The target is a lipocalin-like domain-containing protein from Flavobacteriales.

Target sequence: MKYLALLSLLATFALSSCNKYSEGPNFSLLTRKARITNDRVLESYTKDGTDLYDATYEMNLSIEKDGTYSKSIITPNLGQLQSTTSHGTWEFTESQASISLLEDGMLLGESYEIIMLKNNELKLRQTDFNNSDFDWKFYSN

Starting nanobody, the first reference: EVQLVESGGGLVQAGESLRLSCAASGSVDNILSVGWYRQPPGKQREGVAAIYGDDSAEYAESVKGRFAISKANAKNTVYLQMNSLRPEDTAVYYCKVRQPLRSYWGQGTQVTVSS

Predicted starting complex, target first:
């Protein structure tokens, strides 16, 4: 009885997780909230699948269980590093198909479609005005 | 580089309408979103409306039903139609263009709504 109820709960989570995001996972034992909360570094960024990440820059994205985020972008120019940082709150939107990042002091969040949410990988998407898809893929250690 | 030209601000009476324009030029491919922000006198800048590549739009609660954001991609221009203006809508209005790795702000246009 006890183990059957636990297996049923795990199966319910697995089915929900496997079908939610187009690039995976097919299966996860962690909740979406547990998976999304992490400290991440940008691994790649693409336009319609073409990798543009060969530039010398960094992006860090930290999403916390308390509902806060921080994001930093570091772009080295010849002779200087330039850094921009934003902080604020995050939430799932669109029945957890998207995430919204609301910077402190703003009333309007930035919305990203979640394409992949694995235990240590996250892919976010926005579409530009010309219908090109931009994807940011992050990893966590 | 992206250059932004904002226009359409001015002095109006409560209940009247204004239409703000944000025209983008330069490296204008890869625009992910355009937003309108405002800074009321003595207050922090706040988001008003945003439009995305799929034509979806978001609005601050205080302007829903009164303001409408739209884009004309052939002109690289985003509009903010502001109807039923109130004195509390008085602010400098800024356009923000967001690209994948950076954002650009306009210089702002003053909107003043007298009672």

Every structure and every binding effect described here was computed, not measured.

## Mutant 1: positions 32 and 58

With isoleucine in place of Leu32 (CDR1) and serine in place of Glu58 (CDR2), the binder was predicted to underperform the reference, which stayed as it was. Leu32 had packed against the target's Gln126, Asp128, Phe134 and Trp136; Ile32 kept the first three but lost Trp136. Glu58 had packed on the target's Leu108, and Ser58 made only slight contact there. Serine's smaller side chain may have left that spot poorly filled, though the two edits can't be separated.

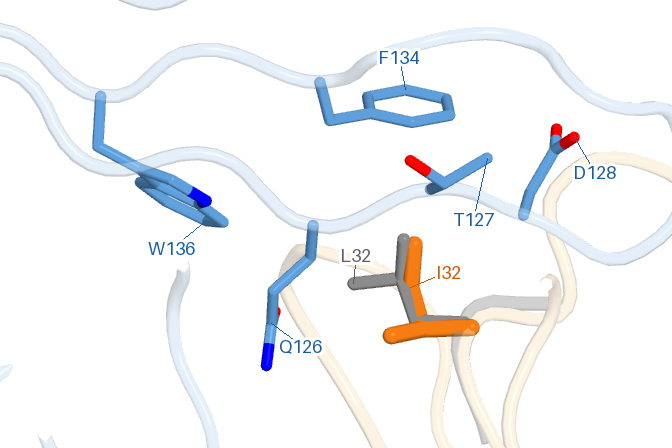
Isoleucine in place of Leu32, with the old side chain in gray, the new one in orange and target residues, including Phe134 and Trp136, in blue. The close-ups each come from a single predicted structure, whose polar contacts are dashed; the discussion ignores those that don't recur across predictions.

## Mutant 2: positions 52 and 53

Logged: arginine in place of Tyr52 and lysine in place of Gly53, both in CDR2. Predicted affinity for the target worsened by a large margin, and the reference was kept. Tyr52's side chain had hydrogen-bonded to the backbone of the target's Gly109; Arg52 packed on Leu108 instead. Lys53 packed on the target's Phe129 and hydrogen-bonded to Asn131, where Gly53 had made only light contacts. Elsewhere, the binder's Leu32 lost the target's Phe134 and Trp136. The new polar and charged contacts probably didn't repay that lost hydrophobic packing.

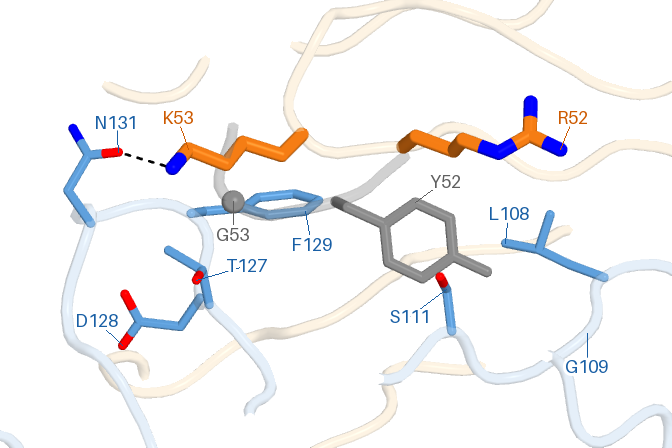
Arginine in place of Tyr52 and lysine in place of Gly53, near the target's Leu108, Gly109, Phe129 and Asn131.

## Mutant 3: positions 32 and 98

Isoleucine in place of Leu32 (CDR1) and asparagine in place of Arg98 (CDR3): the predicted binding outlook was neutral, about level with the reference, which was not replaced. Ile32 again gave up the target's Trp136. Arg98 had formed a salt bridge with the target's Glu110 and a hydrogen bond to Gln126; Asn98 only grazed Glu110. The binder's Pro100 picked up packing on Trp136. The contacts don't clearly explain why losing a salt bridge cost so little, although that new packing may have compensated in part.

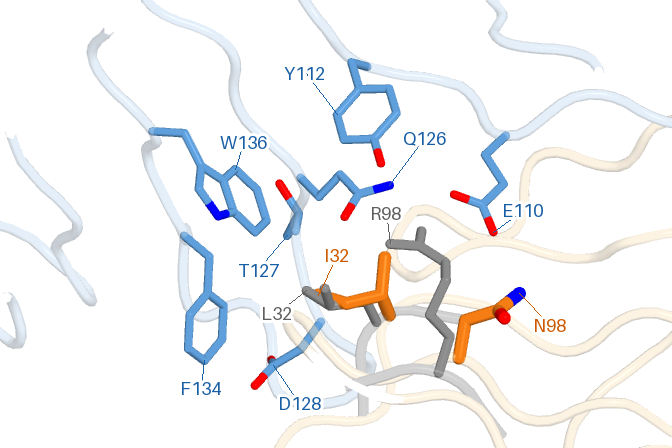
Isoleucine in place of Leu32 and asparagine in place of Arg98, near the target's Glu110, Gln126, Phe134 and Trp136.

## Mutant 4: positions 34 and 100

With isoleucine in place of Val34 (CDR1) and asparagine in place of Pro100 (CDR3), the binder was predicted to outperform the reference. Both edits were carried forward, making this the new reference. Ile34 kept Val34's packing on the target's Phe129, while Asn100 touched Tyr45 and Phe134 more lightly than proline had. The gains lay elsewhere: the binder's Tyr37 packed on the target's Leu108, and Gly47 formed a backbone-to-backbone hydrogen bond with Met106. Tyr52's side chain now hydrogen-bonded to the backbone of the target's Ser111 rather than Gly109. The improvement may reflect this resettling, but neither edit can be given the credit.

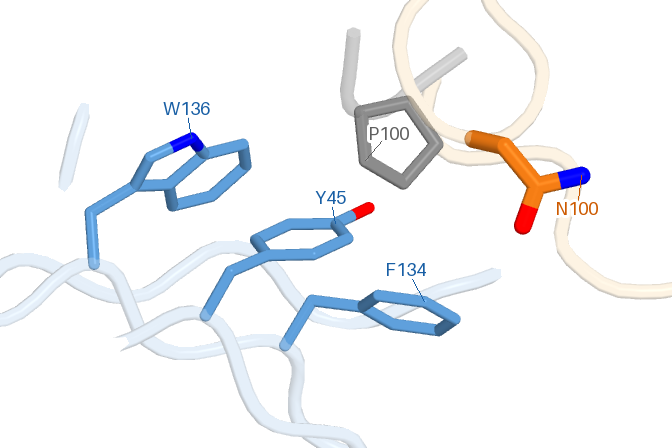
Asparagine in place of Pro100, near the target's Tyr45, Phe134 and Trp136.

## Mutant 5: positions 34 and 52

Logged: tryptophan in place of Ile34 (CDR1) and leucine in place of Tyr52 (CDR2). Predicted affinity for the target worsened greatly, and the reference stood. In the reference, Ile34 packed on the target's Phe129, while Tyr52 packed on Ser111 and Gln126 and hydrogen-bonded to the Ser111 backbone. Neither new side chain could be placed reliably in the model, so its contacts can't be read. Tryptophan is far bulkier than isoleucine and may simply not have fitted.

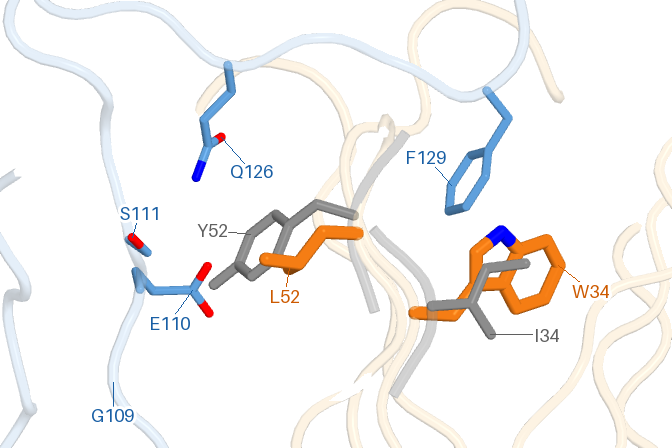
Tryptophan in place of Ile34 and leucine in place of Tyr52, near the target's Ser111, Gln126 and Phe129.

## Mutant 6: positions 52 and 98

Arginine in place of Tyr52 (CDR2) and serine in place of Arg98 (CDR3): the predicted binding outlook was strongly negative, so the reference was unchanged. The binder shifted on the target. Arg52's side chain hydrogen-bonded to the backbone of the target's Gly109, but the packing on Ser111 and Gln126 was gone. Ser98 made only slight contact with Glu110, losing the salt bridge. The binder's Asp29 gained a salt bridge with the target's Lys47, while Asn30 lost its hydrogen bond to that same lysine. Arginine can hydrogen-bond but has no aromatic ring, which may be part of the cost at position 52.

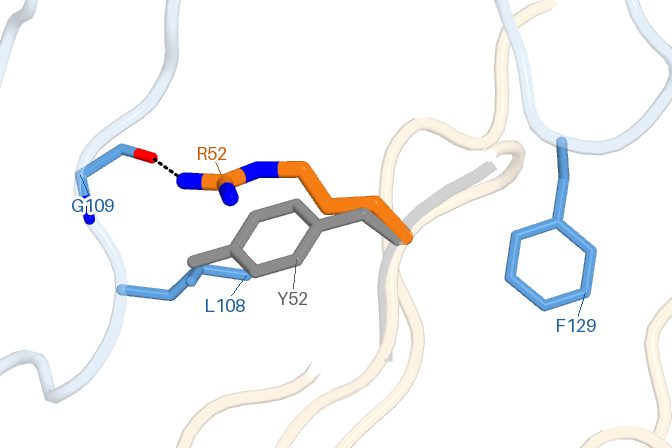
Arginine in place of Tyr52, with the old binder laid onto the new pose, near the target's Leu108, Gly109 and Phe129.

## Mutant 7: positions 52 and 58

With phenylalanine in place of Tyr52 and arginine in place of Glu58, both in CDR2, the binder was predicted to fall far short of the reference, which was retained. Phe52 packed on the target's Glu110 and Ser111 but lost the hydrogen bond to Ser111's backbone and the packing on Gln126. Glu58 had packed on and hydrogen-bonded to Ser111; Arg58 hydrogen-bonded to Ser100 instead. The binder's Leu32 also lost the target's Trp136. Phenylalanine keeps the ring but lacks tyrosine's hydroxyl, so the missing hydrogen bond probably mattered, alongside an unknown share from Arg58.

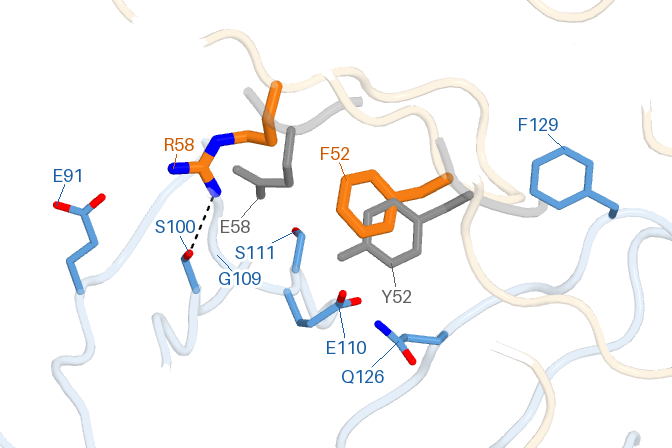
Phenylalanine in place of Tyr52 and arginine in place of Glu58, near the target's Ser100, Glu110, Ser111 and Gln126.

## Mutant 8: positions 101 and 102

Logged: isoleucine in place of Leu101 and tyrosine in place of Arg102, both in CDR3. Predicted affinity for the target improved, and the pair was carried forward into a new reference. Ile101 kept Leu101's packing on the target's Tyr45 and Tyr57, exchanging Trp136 for Thr75. Arg102 had made no lasting contact with the target; Tyr102 packed on Pro76, and its side chain hydrogen-bonded to that residue's backbone. An aromatic ring suits a proline surface, so Tyr102 plausibly helped, though the edits were not tested apart.

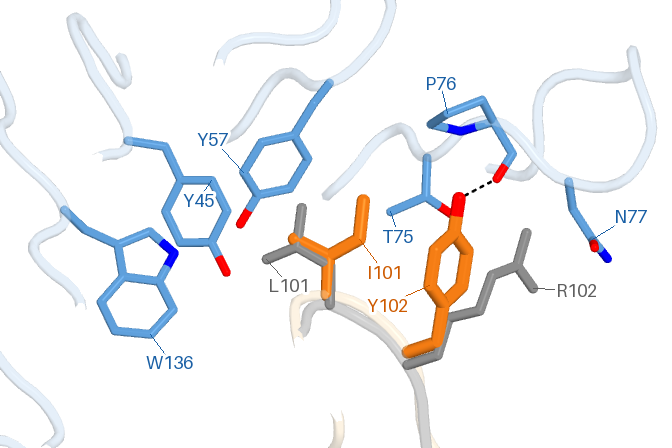
Isoleucine in place of Leu101 and tyrosine in place of Arg102, near the target's Tyr45, Tyr57, Thr75 and Pro76.

## Mutant 9: positions 52 and 54

Arginine in place of Tyr52 and threonine in place of Asp54, both in CDR2: the predicted binding outlook was negative, and the reference held. Arg52 made only slight contact with the target's Ser111 and Phe129, losing tyrosine's hydrogen bond and packing. Thr54 packed on Thr127, which Asp54 had only brushed. Nearby, the binder's Gly47 lost its backbone hydrogen bond with the target's Met106, and Tyr37 lost Leu108. The small gain at position 54 probably couldn't offset the loss of tyrosine's ring and hydroxyl.

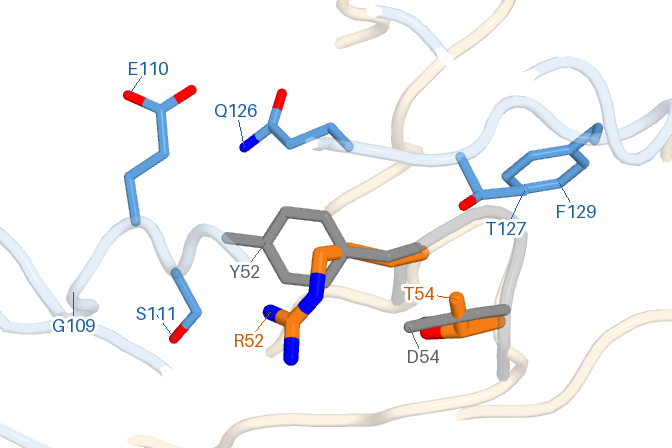
Arginine in place of Tyr52 and threonine in place of Asp54, near the target's Ser111, Gln126, Thr127 and Phe129.

## Mutant 10: positions 32 and 52

With methionine in place of Leu32 (CDR1) and glycine in place of Tyr52 (CDR2), the binder was predicted to do far worse than the reference, which remained in place. Met32 gained packing on the target's Gln126 but lost Trp136. Gly52 barely met Phe129 and left Ser111 and Gln126 without their tyrosine partner. The binder's Glu58 also exchanged its contacts with the target's Ser111 for a hydrogen bond to Gly109's backbone. Glycine has no side chain to fill tyrosine's place, a likely contributor to the drop.

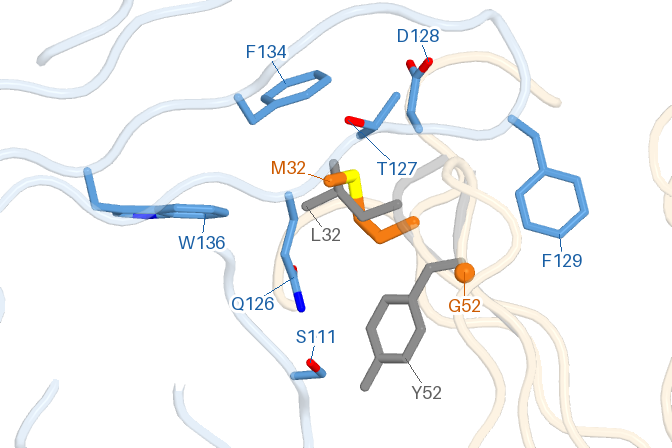
Methionine in place of Leu32 and glycine in place of Tyr52, near the target's Ser111, Gln126, Phe134 and Trp136.

## Mutant 11: positions 29 and 32

Logged: histidine in place of Asp29 and arginine in place of Leu32, both in CDR1. Predicted affinity for the target worsened, and neither edit was kept. His29 touched the target's Asn130 as faintly as Asp29 had. Arg32 still packed on Phe134 and Trp136 and hydrogen-bonded to Gln126, but lost Asp128. Meanwhile, the binder's Arg98 lost its own hydrogen bond to Gln126, and Glu58 lost the one to Ser111. A charged side chain is probably less at ease than leucine beside two aromatic residues.

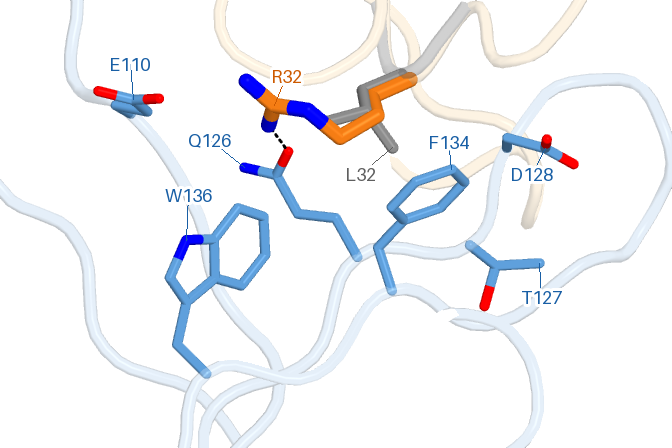
Arginine in place of Leu32, near the target's Gln126, Asp128, Phe134 and Trp136.

## Mutant 12: positions 101 and 102

Proline in place of Ile101 and threonine in place of Tyr102, both in CDR3: the predicted binding outlook was negative, and the reference went unchanged. Neither new residue held a lasting contact with the target. That removed Ile101's packing on Tyr45, Tyr57 and Thr75, along with Tyr102's packing and hydrogen bond at Pro76. The binder's Tyr37 and Gly47 also lost their contacts with the target's Met106. Threonine is smaller than tyrosine and has no ring, which may explain the empty spot at Pro76.

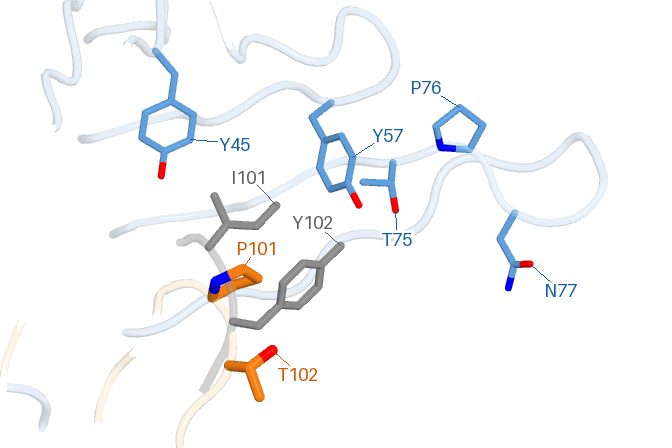
Proline in place of Ile101 and threonine in place of Tyr102, near the target's Tyr45, Tyr57, Thr75 and Pro76.

## Mutant 13: positions 58 and 98

With isoleucine in place of Glu58 (CDR2) and leucine in place of Arg98 (CDR3), the binder was predicted to underperform the reference, which was kept. Ile58 packed on the target's Leu108 but lost Gly109 and both the packing and the hydrogen bond at Ser111. Leu98 made only faint contact with Gln126, and the salt bridge to Glu110 disappeared. Both edits replaced charged side chains with hydrophobic ones that can't make these polar contacts, a plausible reason for the decline.

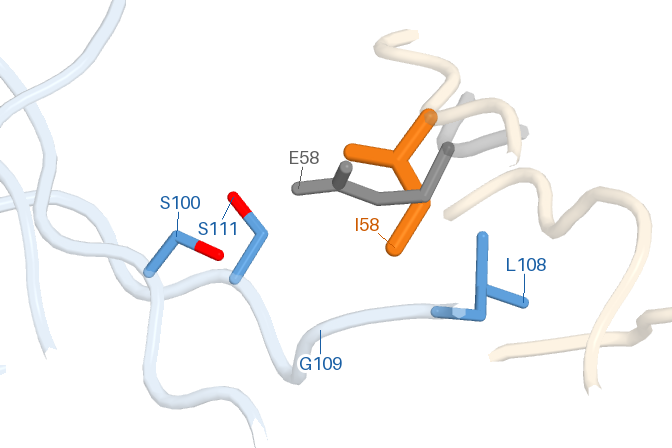
Isoleucine in place of Glu58, near the target's Ser100, Leu108, Gly109 and Ser111.

## Mutant 14: positions 100 and 102

Logged: glycine in place of Asn100 and arginine in place of Tyr102, both in CDR3. Predicted affinity for the target worsened, so the reference was not replaced. In the reference, Asn100 packed on and hydrogen-bonded to the target's Tyr45; Gly100 only skimmed it. Arg102, the starting residue at that position, again found no lasting contact, and the interactions with Pro76 were lost. Having no side chain, glycine could not replace asparagine's contacts, but its share of the loss is unknown.

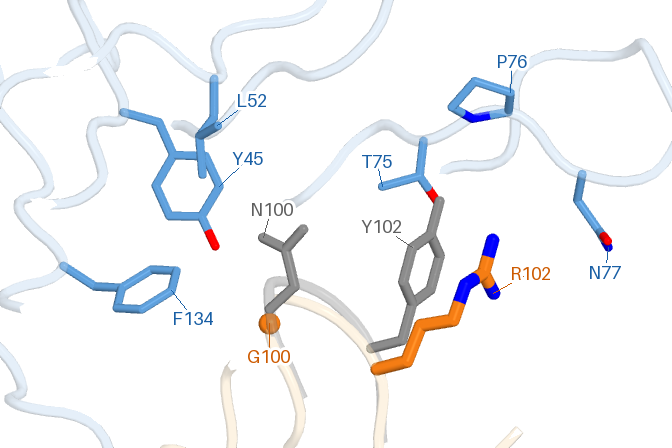
Glycine in place of Asn100 and arginine in place of Tyr102, near the target's Tyr45, Thr75 and Pro76.

## Mutant 15: positions 53 and 54

Threonine in place of Gly53 and tyrosine in place of Asp54, both in CDR2: the predicted binding outlook was strongly negative, and the reference stood. Gly53 had formed a backbone-to-backbone hydrogen bond with the target's Thr127, which Asp54 touched only lightly. The model placed neither new residue reliably, so the contacts don't settle the cause. Both side chains are larger than those they replaced, and crowding is one possibility.

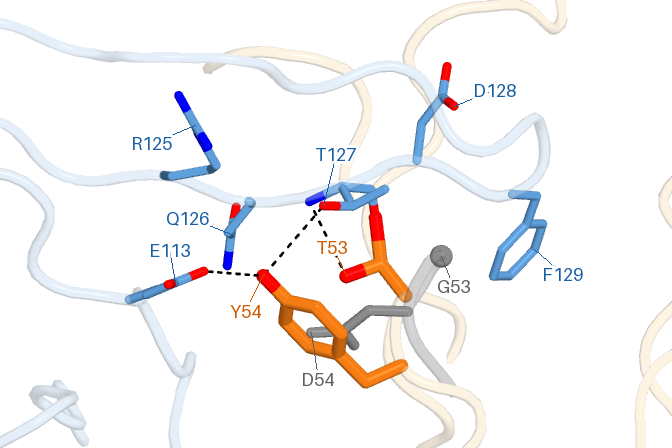
Threonine in place of Gly53 and tyrosine in place of Asp54, near the target's Glu113, Gln126, Thr127 and Phe129.

## The final design

The best design was therefore the reference set by mutant 8. It carries isoleucine at 34, asparagine at 100, isoleucine at 101 and tyrosine at 102, and was predicted to bind far better than the starting nanobody.

Final nanobody: EVQLVESGGGLVQAGESLRLSCAASGSVDNILSIGWYRQPPGKQREGVAAIYGDDSAEYAESVKGRFAISKANAKNTVYLQMNSLRPEDTAVYYCKVRQNIYSYWGQGTQVTVSS

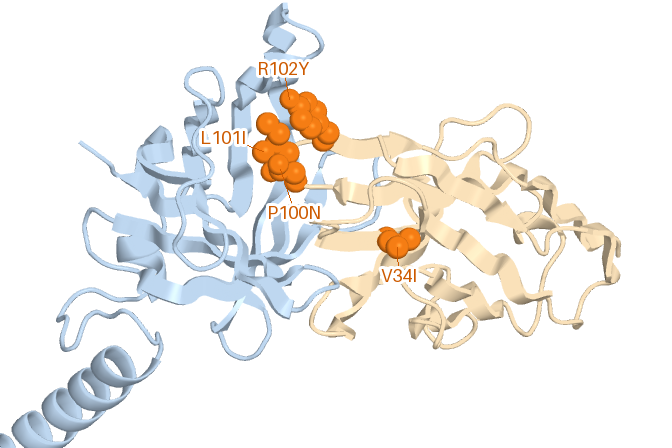
The whole final complex, with the target in pale blue, the binder in pale orange and the side chains that differ from the start shown as orange spheres.

## What this target wants from a binder

The predictions favor a tyrosine at binder position 52, where it can both pack on the target's Ser111 and Gln126 and hydrogen-bond to Ser111's backbone. Arginine, leucine, phenylalanine and glycine all appeared there in weaker mutants, though always with a second edit.

In CDR1, they favor medium-sized hydrophobic residues: leucine at 32 for the target's Phe134 and Trp136, and isoleucine at 34 for Phe129. Isoleucine at 32 may be tolerated, while arginine there and tryptophan at 34 look best avoided.

In CDR3, they favor asparagine at 100 against Tyr45, isoleucine at 101 among Tyr45, Tyr57 and Thr75, and tyrosine at 102 against Pro76. Arginine or threonine at 102 left that proline without a lasting partner.

Glutamate at 58 suits Ser111; serine, arginine and isoleucine all featured in losing pairs. Gly53 is best left small, since lysine and threonine both accompanied large predicted losses. Arg98 is less certain: its salt bridge with Glu110 looks useful, yet asparagine there came out level in one pairing. Because every mutant carried two edits, these remain leanings to test singly.